Target, a C40 family peptidase from Thermomonosporaceae: MTARDQAAQAVRFAYRQRGKPYRWGGTGPHGYDCSGLVQRAWRSAGVYIPRVARSQYRRIHKKVRRSRLRSGDLIFFHGFGHVGMYVGNGRFIHSPRAGKTVRVVPLRGHYARSMVGAVRPTRPHAWRGRRHLVPHQDLRRPTTTEEPLLPGAPCLDPTADSTAPGAGLDLPDGELFDCA

Starting design, a 68-residue minibinder: MSEKIKELFSEFMEKEMPHASDYEAQSAAEVLEIEENNLEVDPEDLKDYNAGLEVYLKFKEWLKEKFQ

In silico complex, binder last:
Amino acid sequence: MTARDQAAQAVRFAYRQRGKPYRWGGTGPHGYDCSGLVQRAWRSAGVYIPRVARSQYRRIHKKVRRSRLRSGDLIFFHGFGHVGMYVGNGRFIHSPRAGKTVRVVPLRGHYARSMVGAVRPTRPHAWRGRRHLVPHQDLRRPTTTEEPLLPGAPCLDPTADSTAPGAGLDLPDGELFDCA
Amino acid sequence: MSEKIKELFSEFMEKEMPHASDYEAQSAAEVLEIEENNLEVDPEDLKDYNAGLEVYLKFKEWLKEKFQ
């Protein structure tokens, strides 16, 4: 299966998810969060990508300029907390936020202004994300977690790298991103 | 059965973690997948795994209470 065939398969899968609700932590089949949708779509093409949106951007090495977007490319918004998949003709598909459904929208206006990067998932050997051994059998951690859930973790909220307090993107003709 | 666990996880996140960020929810969903499928954690993703572990453990406690 060629890279173009894999991207087409991922796009076809994502299109079949239209109308399904946003679900916190969702990876399907009945609902998705933003990164769960695109992860499941690329998995359907035999391509593993990370579960967490900002790690999808960090770990997928092929960065793509907006002018070079192709179907299947992942598009990231505000602080890399929100992600969608380009489907051609200036449009992308995503699971936007609680209370909304998977949908295709134009990459224009607030979406275009809030876009912070894009990546192209490629064949597994070009992607560095390998699962490696960590002793997961011991779910009891030491007395303290060395990496606690700190509020300062990057991109916990798609609006987090703006200084304005915001519950998400407020788009007049588009979808709001909601990371919380 | 794994579909049921995913549904319960989403219910837990919505009902018990209303203030969780996408990062926390996404990270905990990763822990769920790892633990339910006996996968290994990629060392490059350890920070994300640790960020989701506490939420995942709360989910497991919530399951015990719900079904015990």

The site includes a target loop carrying Y22, R23, W24, G25 and P29, a small hydrophobic spot at V52, and the arginines R43, R58 and R59. The binder meets these with three helices and an acidic loop. Every structure and binding effect described here is computed, not measured. Each mutant is built on the best design so far, called the template.

## Mutant 1: L46I

We begin with L to I at position 46, in helix 3, where the leucine has no steady target contact. Once isoleucine is in the sequence, predicted affinity is about the same. The pose shifts and binder S10 meets target R23, but I46 makes no lasting contact either, which probably explains the tolerance. The template stays.

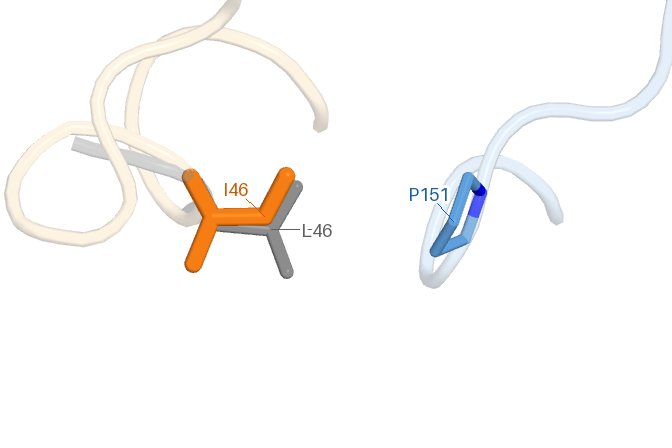
L46I near target P151, with the old binder overlaid on the new pose (old side chain gray, new orange, target blue). Here and below, any dashes link polar atoms that lie close in one sampled model; the text counts only contacts that most of the models share.

## Mutant 2: E24R

E to R at position 24 reverses the charge of a helix 2 residue that only grazes target L149. By the model's reckoning, this mutant binds about as well as the template. The arginine finds no steady partner, so charge seems to matter little here. The mutation is not kept.

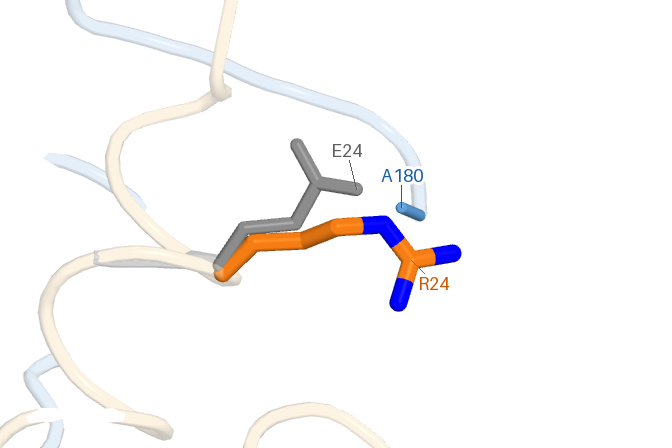
E24R near target A180, with the old binder overlaid on the new pose.

## Mutant 3: E3I

E to I at position 3 changes a helix 1 residue resting against target P29. Applied to the template, it is predicted to favor binding. I3 rests on the same proline, whose nonpolar ring plausibly suits a hydrocarbon better than a carboxylate. In the shifted pose, binder S10 meets target R23 and binder D22 nears target D178. This mutant becomes the template.

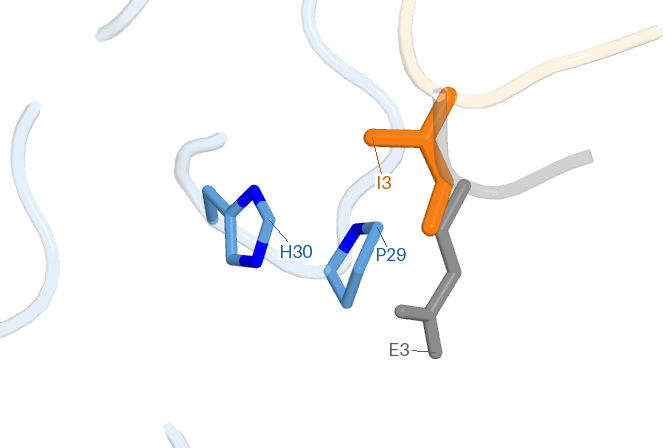
E3I with target P29 and H30.

## Mutant 4: D22H and Y23Q

Helix 2 takes two mutations, D to H at position 22 and Y to Q at position 23. The aspartate lies against target C155 and the like-charged D178, the tyrosine against target V52 and R54. The computed effect on target engagement is a large improvement over the template.

H22 hydrogen bonds to target Y22 and D178 and leans on W24, while binder Q23 retains only the V52 contact. Binder M13 leaves target W24, but binder E14 gains target R23 and a hydrogen bond to the W24 backbone, and binder E7 reaches target H30. Relief of charge repulsion may contribute, though this mutant alone cannot separate the two mutations. Both are carried forward.

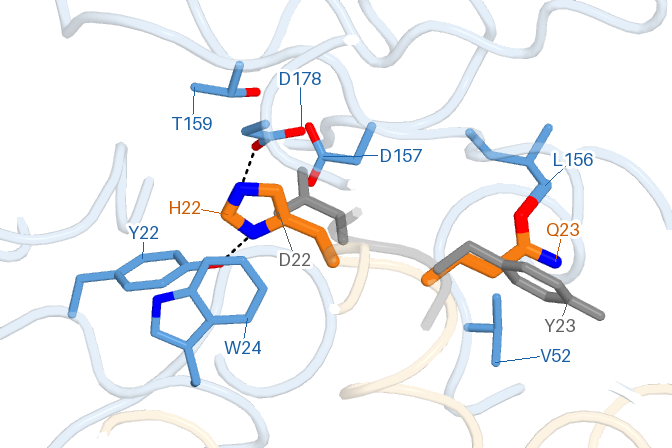
D22H and Y23Q with target Y22, W24, V52 and D178.

## Mutant 5: F9T

F to T at position 9 replaces a helix 1 ring that brushes target G25. The mutant is expected to bind far less avidly than the template and is dropped. It cannot be placed reliably on the target. So light a contact hardly explains this; perhaps the ring also supports the binder's own fold.

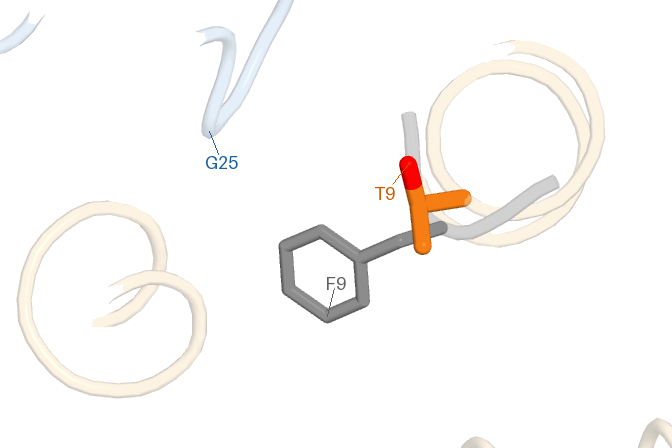
F9T with target G25, the mutant overlaid on the template's pose.

## Mutant 6: I34V

I to V at position 34 trims a helix 2 side chain that just reaches target R131. In the prediction, the binder bearing valine performs like the template, which stays. V34 has no steady contact, suggesting that the original touch adds little.

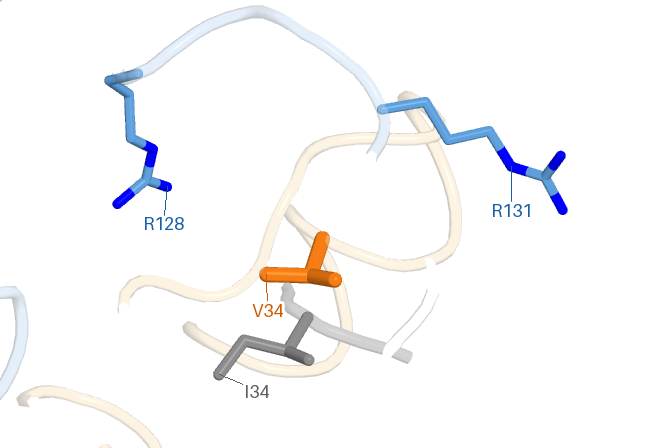
I34V with target R128 and R131.

## Mutant 7: S10L and Q26K

This mutant combines S to L at position 10 with Q to K at position 26. The serine, in helix 1, touches target R23 and hydrogen bonds to the W24 backbone. The glutamine, in helix 2, lies against target R51 and V52 and hydrogen bonds to S35 and the A53 backbone.

Once both mutations are in, predicted affinity is far lower, and no reliable pose emerges. Leucine's side chain cannot hydrogen bond, and lysine would bring positive charge near target R51. Either or both could be responsible, and neither is kept.

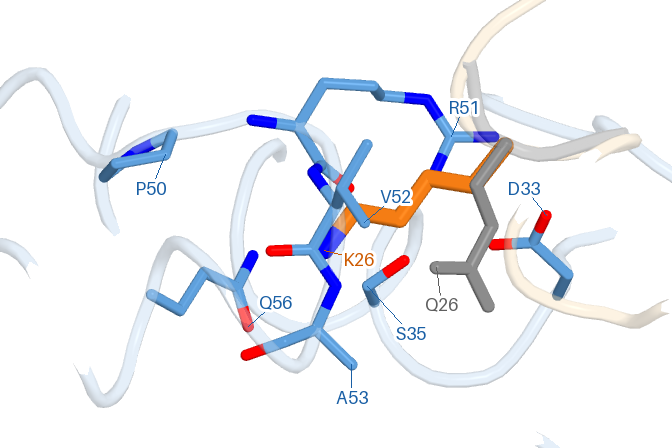
Q26K with target S35, R51, V52 and A53, the mutant overlaid on the template's pose.

## Mutant 8: E24Q

E to Q at position 24 neutralizes a residue that now has no steady target contact. The model rates this mutant about level with the template, which stays. Glutamine also finds no partner, consistent with a position outside the working interface.

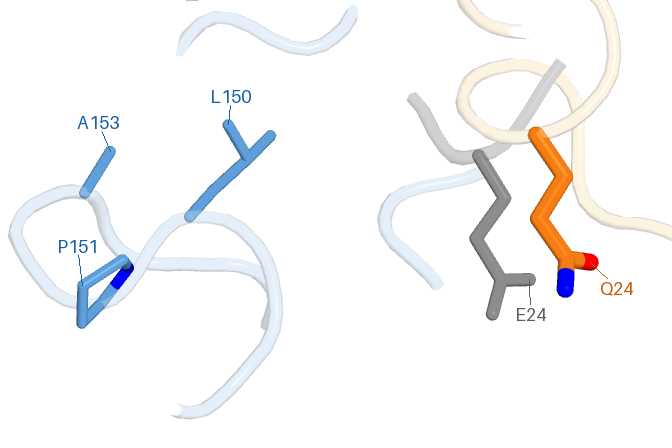
E24Q with target L150, P151 and A153.

## Mutant 9: E40W

E to W at position 40 enlarges a loop residue lying against target L133 and V134. Applied to the template, it disfavors modelled binding and is dropped. W40 keeps both neighbors and adds target P135, so the contacts do not explain the loss. The bulky ring may be awkward to accommodate.

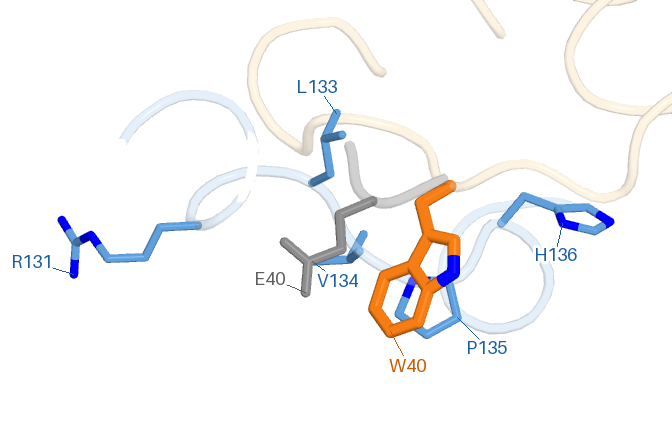
E40W with target L133, V134 and P135.

## Mutant 10: S10E

S to E at position 10 replaces the serine that touches target R23 and bonds to the W24 backbone. Predicted target engagement is reduced relative to the template. E10 contacts target R23 and G26 but loses the backbone bond, and binder E14 loses its hold on target R23 and W24. A small hydroxyl probably fits this loop better than a long acid. Serine stays.

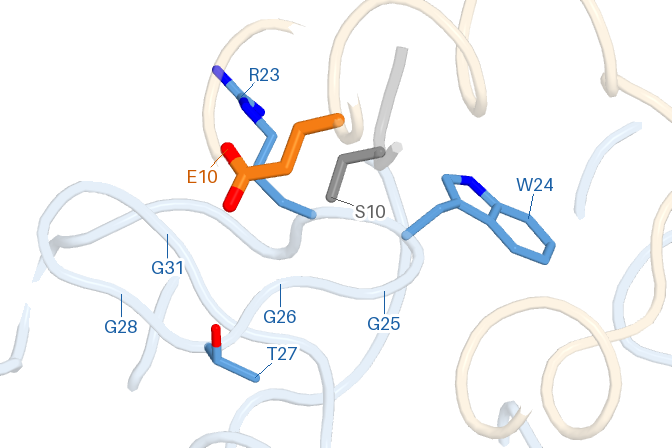
S10E with target R23, W24, G25 and G26.

## Mutant 11: Q23Y

Q to Y at position 23 restores the starting residue where glutamine touches target V52. The mutant is expected to bind more avidly than the template and replaces it. The tyrosine also sits on V52, probably offering it a broader nonpolar face. Binder D42 gains a salt bridge to target R131, while binder Q26 loses target S35 and R51. The reversal points to histidine as the source of mutant 4's gain.

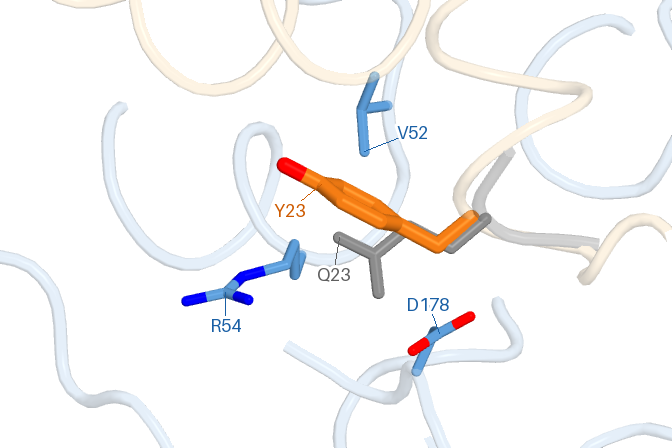
Q23Y with target V52, R54 and D178, the old binder overlaid on the new pose.

## Mutant 12: H22N

H to N at position 22 removes a ring that lies against target W24 and E175 and hydrogen bonds to target Y22 and the G174 backbone. The binder bearing asparagine underperforms the template in the prediction. N22 keeps the Y22 bond and touches target D178 but loses the other contacts, and binder E14 loses its bond to the target W24 backbone. Histidine seems to supply useful packing as well as hydrogen bonds, and it stays.

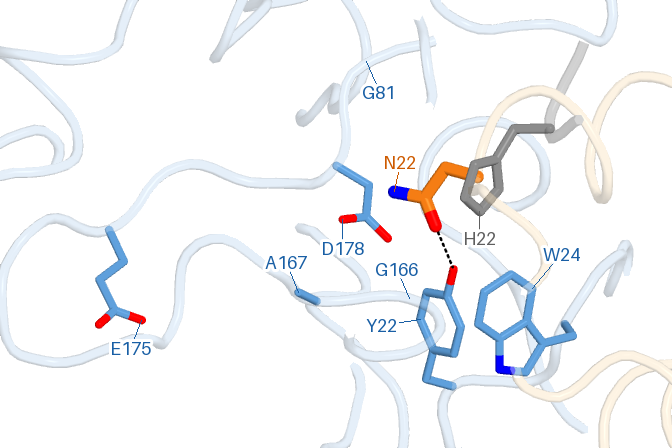
H22N with target Y22, W24, E175 and D178.

## Mutant 13: E40P

E to P at position 40 alters the loop residue now resting on target R131 and L133. With proline in the sequence, computed affinity is about unchanged, and the template stays. P40 keeps the R131 contact. Binder D42 and E44 each lose a salt bridge, while binder P43 gains target H132, so the changes may offset one another.

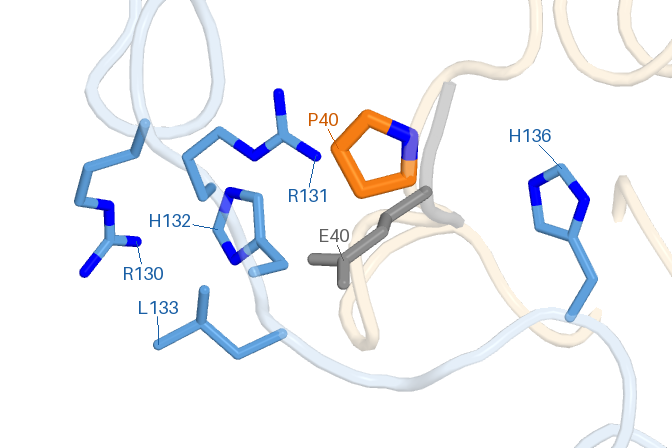
E40P with target R131, H132 and L133, the old binder overlaid on the new pose.

## Mutant 14: S21A

S to A at position 21 removes a hydroxyl just before helix 2, where the serine only skims target W24. By the model's reckoning, the mutant is a far weaker binder than the template. A21 still skims W24, but the pose shifts: binder E7 loses target H30, and binder E14 loses target R23 and the W24 backbone bond. Serine often caps the start of a helix, so it may be holding the binder in shape. It stays.

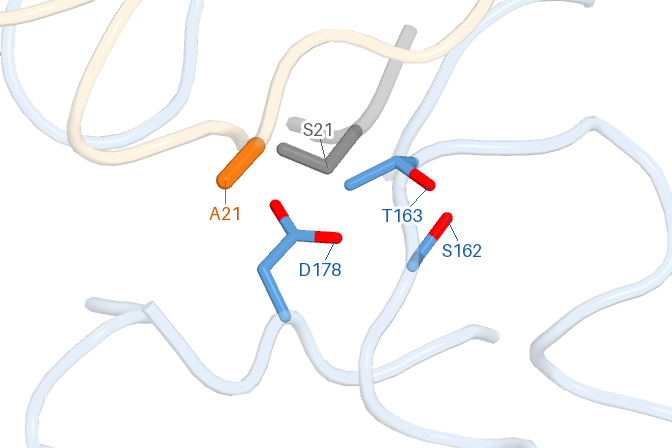
S21A with target S162, T163 and D178.

## Mutant 15: H22N and E40P

Here H to N at position 22 joins E to P at position 40. The histidine contacts target Y22, W24, G174 and E175, and the glutamate contacts target R131 and L133. Applied to the template, the pair is predicted to disfavor binding and is dropped. N22 touches only target D178 and P40 only target H132, and binder E14 again loses its backbone bond. The single mutants suggest that asparagine carries the cost.

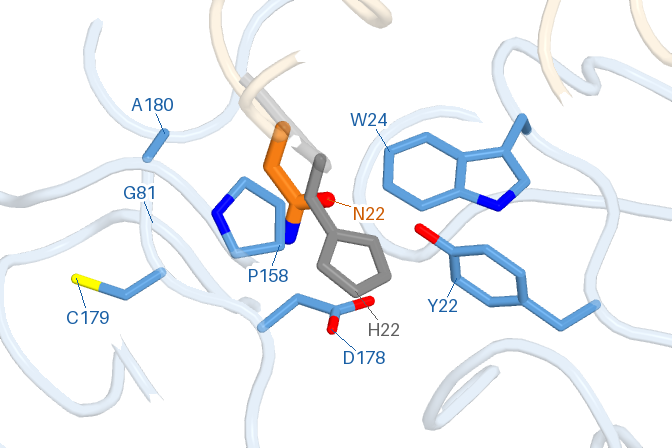
H22N with target Y22, W24 and D178.

## Mutant 16: D42N

D to N at position 42 neutralizes a loop residue that forms salt bridges with target R59 and R131. Modelled target engagement is comparable to that of the template, which stays. N42 gives up both bridges and rests on target W127, while binder H22 gains target D178 and A180. The new contacts may compensate, or these bridges may contribute little.

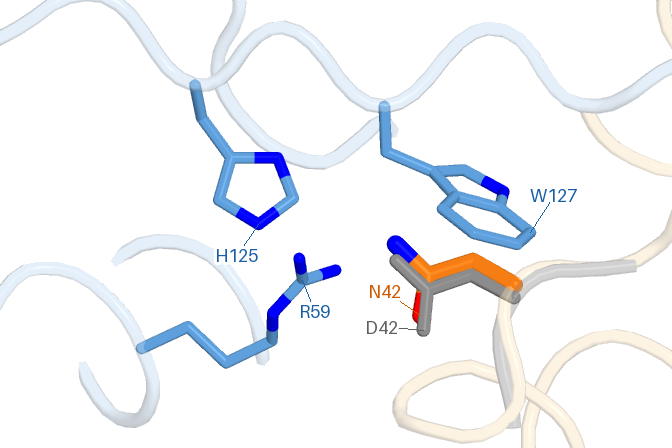
D42N with target R59, H125 and W127, the old binder overlaid on the new pose.

## The final design

The best design is mutant 11, predicted to bind far better than the start and with a confidently modelled interface. It carries E to I at position 3 and D to H at position 22: MSIKIKELFSEFMEKEMPHASHYEAQSAAEVLEIEENNLEVDPEDLKDYNAGLEVYLKFKEWLKEKFQ

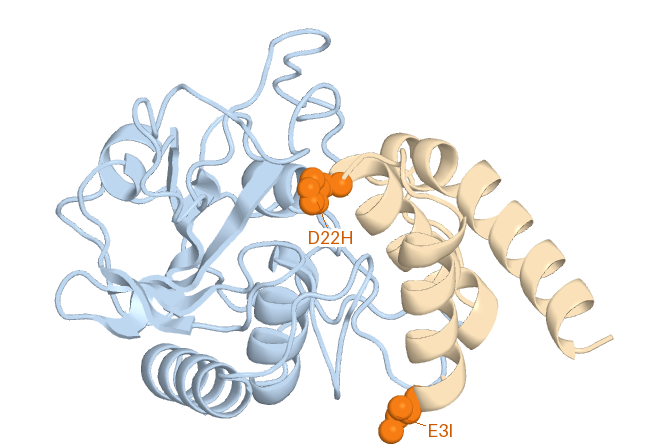
The final complex, with the target pale blue, the binder pale orange and the side chains that differ from the start as orange spheres.

Along helix 1, the predictions favor a hydrophobic residue at position 3 against target P29, and a small hydrogen-bonding serine at position 10 against the target W24 backbone. Binder E14 bonds to that same backbone and pairs with target R23, and several weaker mutants lose this hold. In helix 2, the predictions favor histidine at position 22, against target Y22 and W24, and tyrosine at position 23, on target V52. Binder Q26 bonds to the target A53 backbone, though no mutant tests it alone.

Binder E33, D42, E44 and D45 supply acids for the target's arginines. Only D42 is tested, and its charge appears dispensable. Binder positions 24, 34 and 46 tolerate the substitutions tried without gaining from them.

The predictions argue against an acid at binder position 3, 10 or 22 and against tryptophan at position 40. They also strongly favor keeping binder F9 and S21, which scarcely touch the target but may support the residues that do.